# Mutating an antibody Fv against an Acidiphilium XRE-family protein

The target is a putative plasmid maintenance system antidote protein of the XRE family, from Acidiphilium.

Target sequence: MMNNPPHPGELLREDVIGELGLSVTEAAQRLAMSRAALSRVLNARAAISPDLAIRLEQAGVSTAQAWLGMQANYDLWLARQHQQPPVRRFQENAA

Starting Fv, numbered sequentially along each chain: VH: QVQLQQSGPELVKPGASVKMSCKASGYTYKYNGFGWVKQRTGQGLEWIGEIVLKYGDTYYNEKFKDKATLTADKSSNTAYMQLSSLTSEDSAVYFCARVSPSPYYDMEYWGQGTTVTVSS VL: DIELTQSPASLSASVGETVTITCRASGNIGNQLAWYQQKQGKSPQLLVYKASNLADGVPSRFSGSGSGTQYSLKINSLQPEDFGSYYCQHFDSDALVTFGGGTKLEIK

Co-folded model of the target and the binder:
């Protein structure tokens, strides 16, 4: 079972922008953002923000919830690669 | 274990160029960057820039945009930095480091450094 | 855009003492701050990431704290191996890394 979800910027870069033959500059223009800001997302140097997720939905690419969900899955998987400090259960016998 | 192995020291003349390497072994995330840091003797750490291995995209500190050129070879997990038009101000130790992707951005793994000495 | 100001620039302390190093950002950095230790002649080593998380293998006598523009690294019960230089680091939204000027921690 694969537990290494892709950063959503990879999917946006390869499966949307790449498939449409758009330049990063043209994609950024259509998404009403700077080329630099979009480039950071495409290189996993920034998360997909809620604003960007909404703009992608408005641009006809999936839903905002799906984009944010992919970002959350990636962030959670990456965080699970780190040791966490000991935490106390909120209830003694929680299920 | 992740290791970053940098190329050996360089003694060069003013006006020349030098190209150094940084090879990652053990483990690499596909979204990691190779960051480059300058440290002159007795001085602090200065960011030069980063190259993202997967796509070859680069991010430069503006101070170094005309001095440093970052390239990479994905198949060998090796990043390169070329410094041009060397002066005595370029004499320093140059570190490479793995830059974690969003949301961490920290540099947990560092190379041993490459010493560049520009002599008259 | 973001500048990091560390203080103090140098600090003398004895083994067993507790010290605090501060890092002030010129604007809100949202806990995107790391701390590094560099021993003389060696590469930097990550101590703390995202303001307060200890990197793997870092002794619990180190702790990071802060928010907004003010951040601190605290070292409890100094050990001989803790002497060296310390740097804070921020990654800004324009993909630039900024280092603080450093704090040299010396044995008293």
């Amino acid at each position: 079972m694969m537990n290494n979800p892709p950063h959503p910027g990879e999917l946006l870069r390869e499966d949307v922008i790449g498939e449409l033959g758009l330049s990063v500059t043209e994609a950024a223009q259509r998404l009403a953002m700077s080329r630099a800001a979009l480039s950071r997302v495409l290189n996993a140097r920034a998360a997909i923000s809620p604003d960007l997720a909404i703009r992608l939905e408005q641009a006809g690419v999936s839903t905002a919830q799906a984009w944010l969900g992919m970002q959350a899955n990636y962030d959670l998987w990456l965080a699970r690669q780190h040791q966490q400090p000991p935490v106390r259960r909120f209830q003694e016998n929680a299920a | 274990q992740v290791q970053l192995q940098q190329s050996g020291p360089e003694l060069v003349k003013p006006g020349a160029s030098v190209k150094m390497s940084c090879k990652a072994s053990g483990y690499t995330y596909k979204y990691n960057g190779f960051g480059w840091v300058k440290q002159r003797t007795g001085q602090g750490l200065e960011w030069i820039g980063e190259i993202v291995l997967k796509y070859g995209d680069t991010y430069y500190n503006e101070k170094f945009k005309d001095k440093a050129t970052l390239t990479a070879d994905k198949s060998s997990n090796t990043a390169y930095m070329q410094l041009s038009s060397l002066t005595s101000e370029d004499s320093a130790v140059y570190f490479c480091a793995r830059v974690s992707p969003s949301p961490y951005y920290d540099m947990e793994y560092w190379g041993q450094g490459t010493t560049v000495t520009v002599s008259s | 855009d973001i500048e990091l100001t560390q203080s103090p620039a140098s600090l003398s302390a004895s083994v067993g003492e507790t010290v605090t190093i501060t890092c002030r950002a010129s604007g809100n950095i949202g806990n995107q701050l790391a701390w590094y230790q560099q021993k003389q002649g060696k590469s930097p080593q990550l101590l703390v990431y995202k303001a307060s998380n200890l990197a793997d293998g870092v002794p619990s006598r180190f702790s990071g704290s802060g928010s907004g523009t003010q951040y601190s690294l605290k070292i409890n019960s100094l050990q001989p191996e803790d002497f060296g230089s310390y740097y804070c680091q921020h990654f800004d939204s324009d993909a630039l890394v900024t280092f603080g000027g450093g704090t040299k921690l010396e044995i008293k």

All structures and binding effects here come from computational prediction rather than laboratory measurement.

## 1. VH Tyr31, Asp57 and Pro101

In VH, tyrosine 31 goes to leucine, aspartate 57 to tyrosine and proline 101 to glutamine. Tyr31 hydrogen-bonds to target His7, Glu10 and Arg45, Asp57 engages target Arg13 and Asn43, and Pro101 only grazes the surface.

We would expect much weaker binding than for the starting design. No reliable complex emerges, possibly because both a hydrogen-bonding ring and a salt bridge are removed.

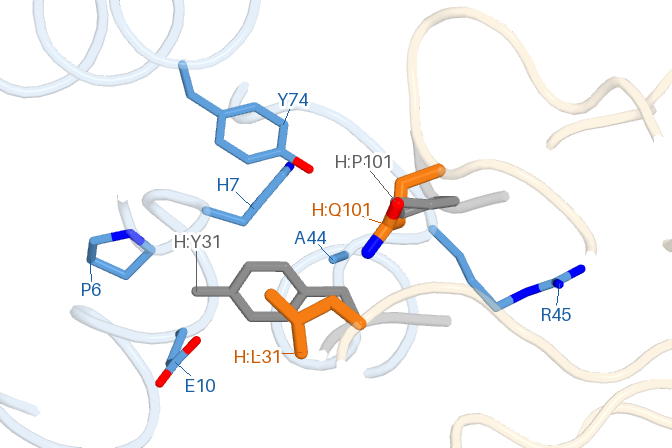
VH tyrosine 31 to leucine and proline 101 to glutamine near target His7, Glu10 and Arg45, with old side chains gray, new ones orange and target residues blue. Here and below, any dashes link polar atoms that lie close in one sampled model; the text counts only contacts that most of the models share.

## 2. VH Val52 and Tyr55

This mutant changes VH valine 52 to threonine and tyrosine 55 to glutamine. Val52 rests against target Arg45, while Tyr55 lies against target Arg13 and hydrogen-bonds to Glu14.

The predicted call is far worse, and the binding mode is uncertain. Glutamine can hydrogen-bond, but probably cannot replace a flat ring against arginine.

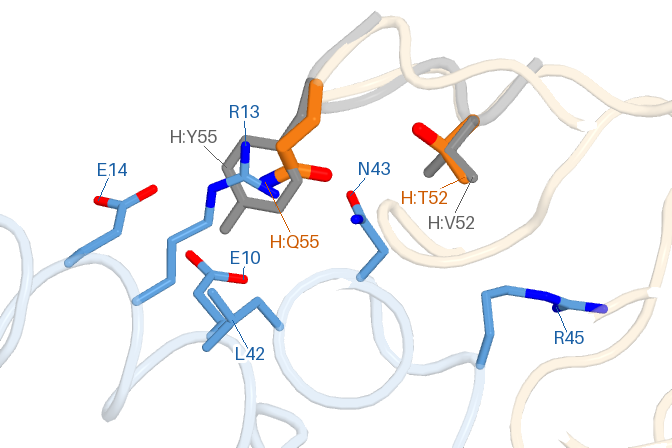
VH valine 52 to threonine and tyrosine 55 to glutamine, with target Arg13, Glu14 and Arg45.

## 3. VH Tyr55 and Tyr59, VL Tyr49

VH tyrosine 55 becomes histidine, VH tyrosine 59 arginine and VL tyrosine 49 leucine. These rings contact target Arg13, Arg45 and His82 respectively, and Tyr59 also hydrogen-bonds to target Ser39 and Asn43.

Following these mutations, modelled binding is sharply reduced, with no dependable placement. Histidine may fall short of target Glu14, and arginine adds positive charge beside target Arg45.

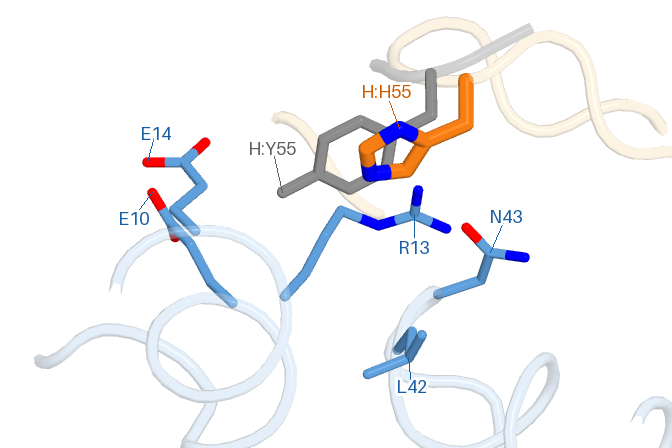
VH tyrosine 55 to histidine, with target Arg13 and Glu14.

## 4. VH Glu50, Ser102 and Tyr105

Consider VH glutamate 50 to glutamine, serine 102 to valine and tyrosine 105 to glycine. All three original residues contact target Arg45, Glu50 through a salt bridge. Ser102 also makes a backbone hydrogen bond with target Ala44.

Relative to the best design so far, predicted affinity is greatly lowered. The complex is poorly defined, plausibly because target Arg45 loses a countercharge and an aromatic neighbor together.

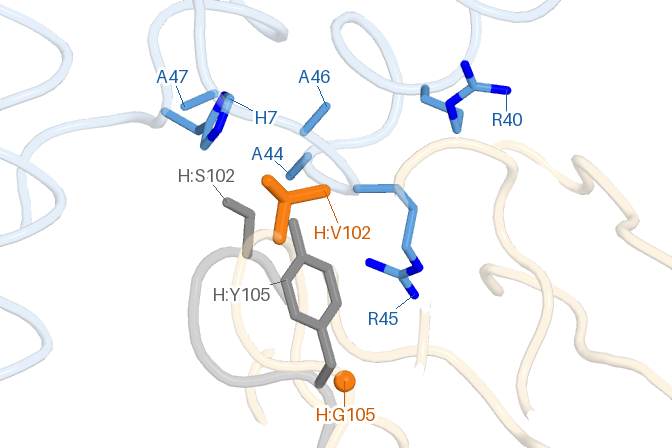
VH serine 102 to valine and tyrosine 105 to glycine, overlaid on the earlier pose near target Ala44, Arg45 and Ala46.

## 5. VH Gly33, VL Gly30 and Ser93

The mutations are VH glycine 33 to alanine, VL glycine 30 to asparagine and VL serine 93 to glycine. Gly33 brushes target Arg45, Gly30 has no persistent contact, and the Ser93 backbone hydrogen-bonds to target Arg40.

The modelled complex appears about as stable as before, and the starting design is retained. Ala33 meets target Arg45, and Gly93 keeps the backbone bond, which needs no side chain. VH Ser102 loses its bond to target Ala44, so gains and losses may cancel.

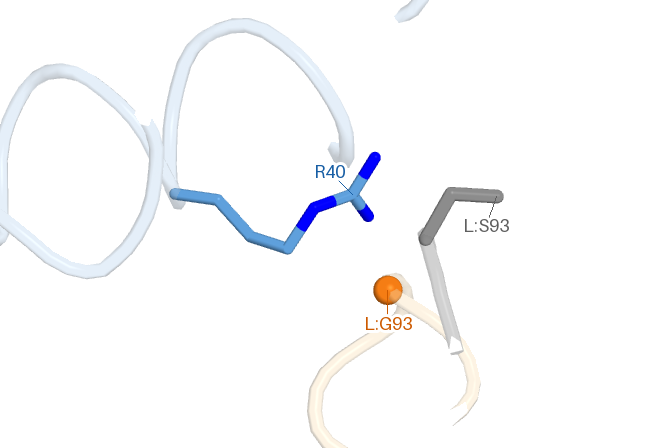
VL serine 93 to glycine, with target Arg40.

## 6. VH Tyr55 and Tyr59

VH tyrosine 55 changes to asparagine and tyrosine 59 to phenylalanine. Tyr55 hydrogen-bonds to target Glu14, and Tyr59 to target Ser39 and Asn43.

Binding is expected to be much weaker than for the best design so far. The Fv finds no convincing position. Asparagine is short and phenylalanine lacks a hydroxyl, so these bonds are probably difficult to preserve.

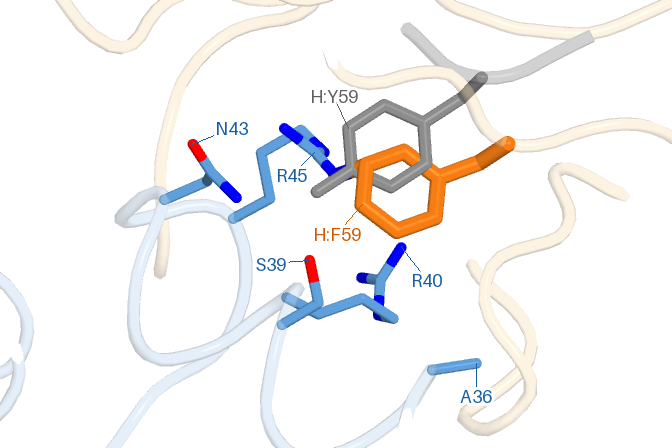
VH tyrosine 59 to phenylalanine, with target Ser39, Asn43 and Arg45.

## 7. VH Tyr59 and Ser102, VL Asp94

This mutant combines VH tyrosine 59 to lysine, VH serine 102 to isoleucine and VL aspartate 94 to tryptophan. Tyr59 and Ser102 flank target Arg45, and Asp94 forms a salt bridge with target Arg40.

The computed verdict is far worse, with no trustworthy structure. Adding a positive charge and removing a negative one probably suits this arginine-rich patch poorly.

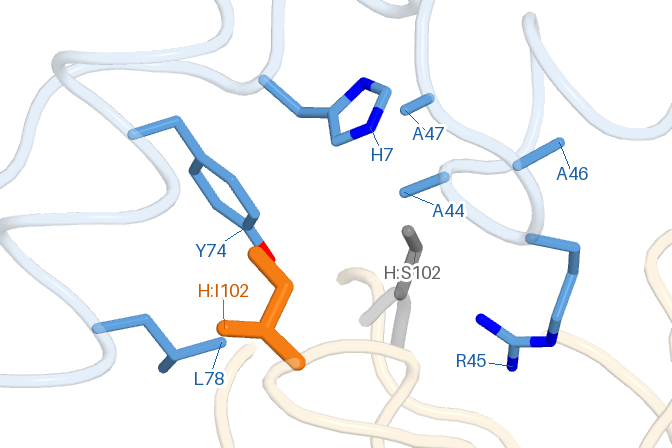
VH serine 102 to isoleucine, overlaid on the earlier pose near target Ala44, Arg45 and Ala46.

## 8. VH Ser102 and VL Gly30

VH serine 102 becomes proline and VL glycine 30 asparagine. Ser102 touches target Ala44, Arg45 and Ala46, whereas Gly30 has no steady partner.

Predicted binding is enhanced, and both mutations are carried forward. Pro102 gives up the backbone bond to target Ala44 but stays against Arg45. VH Pro101 gains contact with target Leu78, and VH Asp106 bonds to target His82. Proline may stiffen CDR-H3 in a useful shape. Asn30 makes no lasting contact, although neither mutation is tested alone.

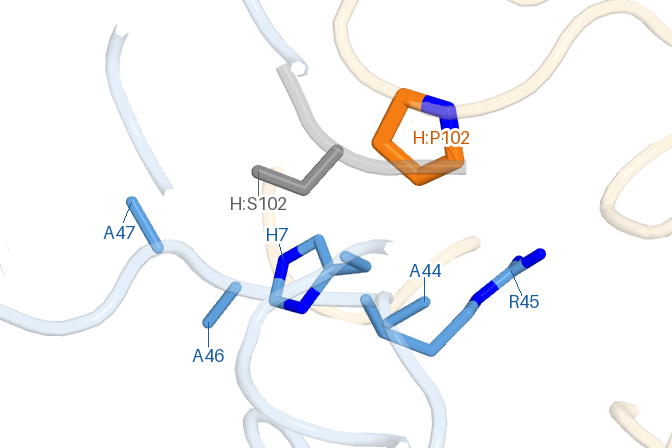
VH serine 102 to proline, with target Ala44, Arg45 and Ala46.

## 9. VH Gly33, Val99 and Tyr105

Take VH glycine 33 to alanine, valine 99 to isoleucine and tyrosine 105 to asparagine. Of the original residues, only Tyr105 now consistently contacts the target, through packing and a hydrogen bond at Arg45.

Predicted affinity is raised, making this the best design so far. Asn105 preserves hydrogen bonding to target Arg45, Ala33 fits against it and Ile99 brushes it. VH Tyr29 gains a bond to target Tyr74. Together the mutations may fit the arginine more closely.

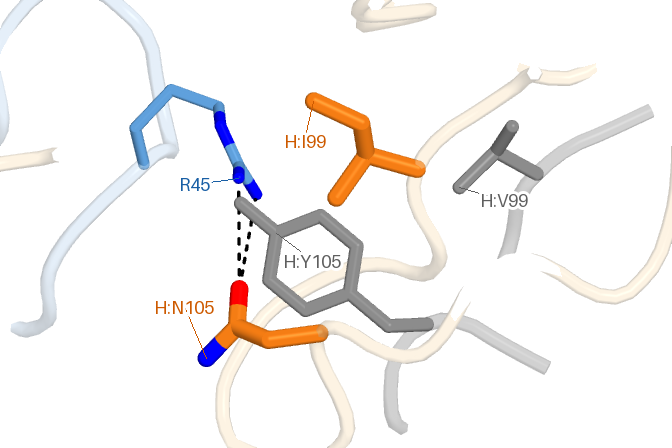
VH valine 99 to isoleucine and tyrosine 105 to asparagine, with target Arg45.

## 10. VH Tyr29, Tyr31 and Tyr104

In VH, tyrosine 29 goes to tryptophan, and tyrosines 31 and 104 to leucine. Tyr29 contacts target Tyr74 and Trp77, Tyr31 bonds to target His7 and Glu10, and Tyr104 lies against target Leu78 and His82.

The modelled complex appears far less stable than the best design so far. Trp29 shifts to target Leu78, Leu31 retains packing without hydrogen bonds, and Leu104 disengages. Losing aromatic and polar contacts at several sites likely explains the drop.

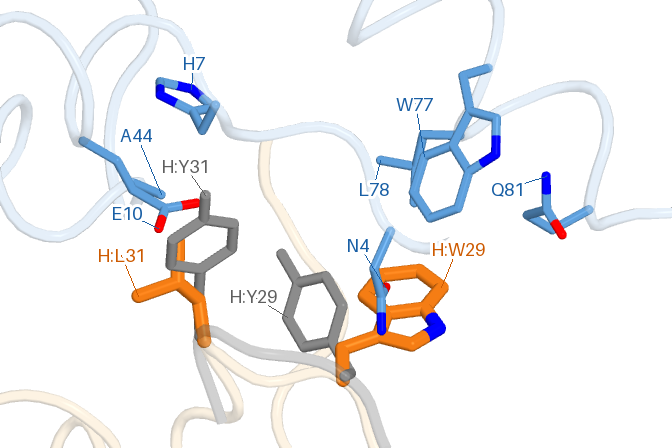
VH tyrosine 29 to tryptophan and tyrosine 31 to leucine, with target His7, Glu10, Trp77 and Leu78.

## 11. VH Ile99 and VL Ala95

VH isoleucine 99, which grazes target Arg45, becomes threonine. VL alanine 95, which rests on target Arg40, becomes valine.

We would expect weaker binding, so neither mutation is kept. Both positions retain their contacts, but VL Phe91 loses touch with target Arg40. The contacts do not clearly explain the decline.

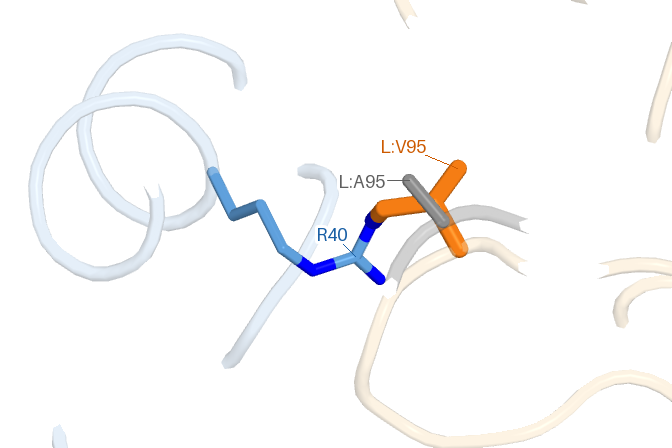
VL alanine 95 to valine, with target Arg40.

## 12. VH Val52 and Tyr55

VH valine 52 changes to leucine and tyrosine 55 to alanine. Val52 sits against target Asn43 and Arg45, and Tyr55 engages target Arg13 and Glu14.

The prediction comes out far worse. Leu52 keeps the same partners, but Ala55 only skims target Asn43, and VH Tyr59 loses its bond to that residue. The missing ring and hydroxyl are the likelier cause.

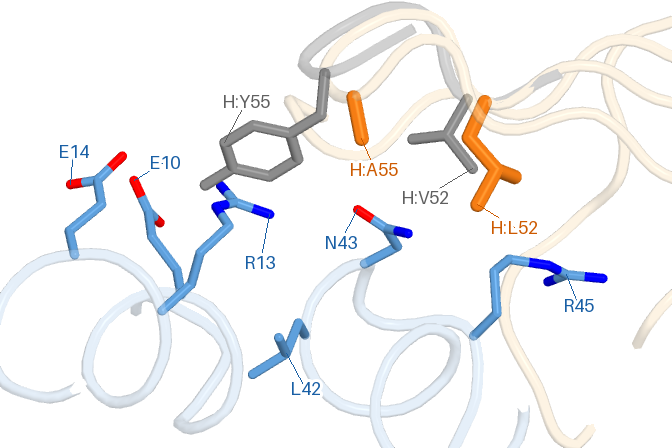
VH valine 52 to leucine and tyrosine 55 to alanine, with target Arg13, Glu14, Asn43 and Arg45.

## 13. VH Tyr31, VL Asp92 and Val97

The mutations are VH tyrosine 31 to serine, VL aspartate 92 to serine and VL valine 97 to tyrosine. Tyr31 contacts target His7, Glu10, Ala44 and Tyr74, while neither VL residue has a steady partner.

Predicted binding is essentially unaltered, and the mutant is not adopted. Neither serine holds the target, but Tyr97 hydrogen-bonds to target Arg45 and VH Lys54 pairs with target Glu14. These gains may compensate, suggesting that Tyr31 is dispensable in some settings.

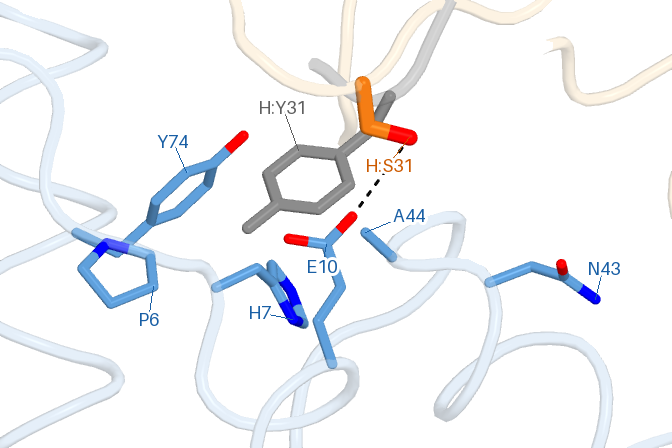
VH tyrosine 31 to serine, with target His7, Glu10, Ala44 and Tyr74.

## 14. VL Ser93, Asp94 and Ala95

Consider VL serine 93 to aspartate, aspartate 94 to serine and alanine 95 to glycine. Ser93 now only grazes target Arg40, Ala95 rests against it, and Asp94 no longer holds it steadily.

Computed affinity rises above that of the best design so far, and all three mutations are kept. Asp93 bonds to target Arg40 through its backbone and touches target Ala46, while Ser94 and Gly95 lightly contact Arg40. Moving the acid and adding flexibility may seat CDR-L3 better.

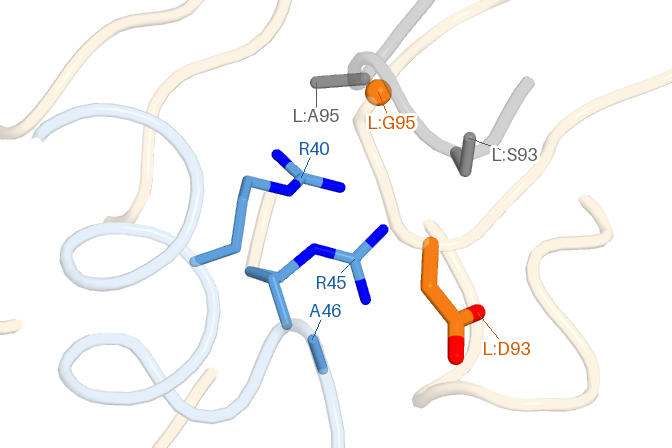
VL serine 93 to aspartate and alanine 95 to glycine, with target Arg40, Arg45 and Ala46.

## 15. VH Glu50 and Tyr59

VH glutamate 50 becomes arginine and tyrosine 59 phenylalanine. Glu50 now forms salt bridges with target Arg40 and Arg45, and Tyr59 hydrogen-bonds to target Ser39 and Asn43.

The complex is predicted to be far less stable, and its geometry is unresolved. Charge reversal probably repels the target arginines, while phenylalanine removes the hydroxyl.

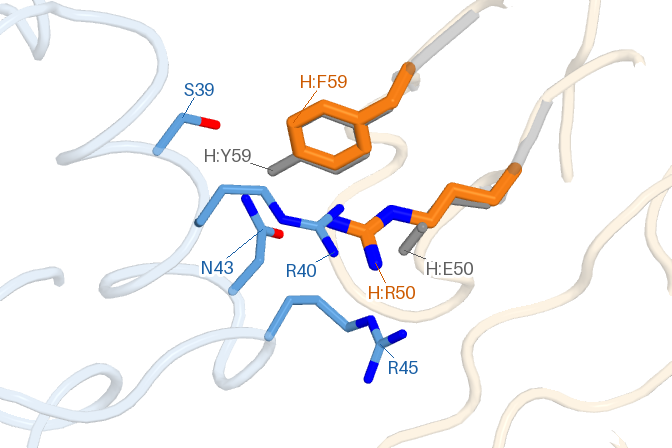
VH glutamate 50 to arginine and tyrosine 59 to phenylalanine, overlaid on the earlier pose near target Ser39, Arg40, Asn43 and Arg45.

## The final design and the target's preferences

Mutant 14 is the overall best, with a confidently modelled interface and much stronger predicted binding than the start. It accumulates the mutations of mutants 8, 9 and 14.

Final sequence: VH: QVQLQQSGPELVKPGASVKMSCKASGYTYKYNAFGWVKQRTGQGLEWIGEIVLKYGDTYYNEKFKDKATLTADKSSNTAYMQLSSLTSEDSAVYFCARISPPPYNDMEYWGQGTTVTVSS VL: DIELTQSPASLSASVGETVTITCRASGNINNQLAWYQQKQGKSPQLLVYKASNLADGVPSRFSGSGSGTQYSLKINSLQPEDFGSYYCQHFDDSGLVTFGGGTKLEIK

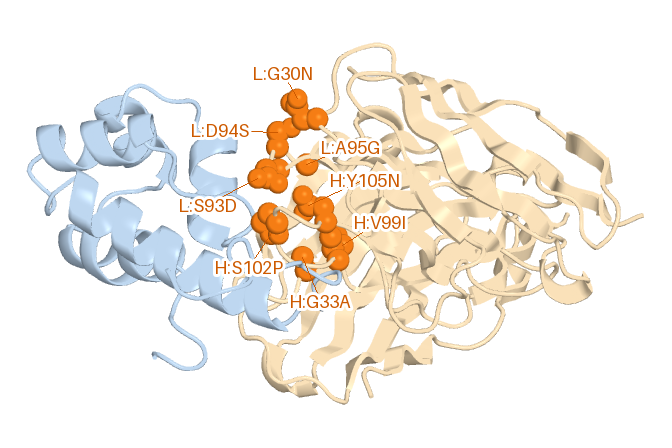
The final complex, with the target pale blue, the Fv pale orange and side chains that differ from the start as orange spheres.

The predictions favor an acid at VH 50 facing target Arg40 and Arg45. Around Arg45 they favor compact or nonpolar residues (VH Ala33, Val52, Ile99 and Pro102), with VH Asn105 supplying a hydrogen bond. Beside Arg40, they favor VL Asp93 followed by small residues.

They also favor tyrosine at VH 55, for target Arg13 and Glu14, and at VH 59, for target Ser39 and Asn43. Every mutant replacing either fares far worse, though always with other mutations present. VH Lys30, Lys54 and Asp57 complement the charges of target Glu10 and Arg13. VH Tyr29 and Tyr104 cover target Tyr74, Trp77, Leu78 and His82, while VH Tyr31 appears more negotiable.

The predictions argue against adding positive charge near the target's arginines, neutralizing VH Glu50 or stripping several interface tyrosines at once.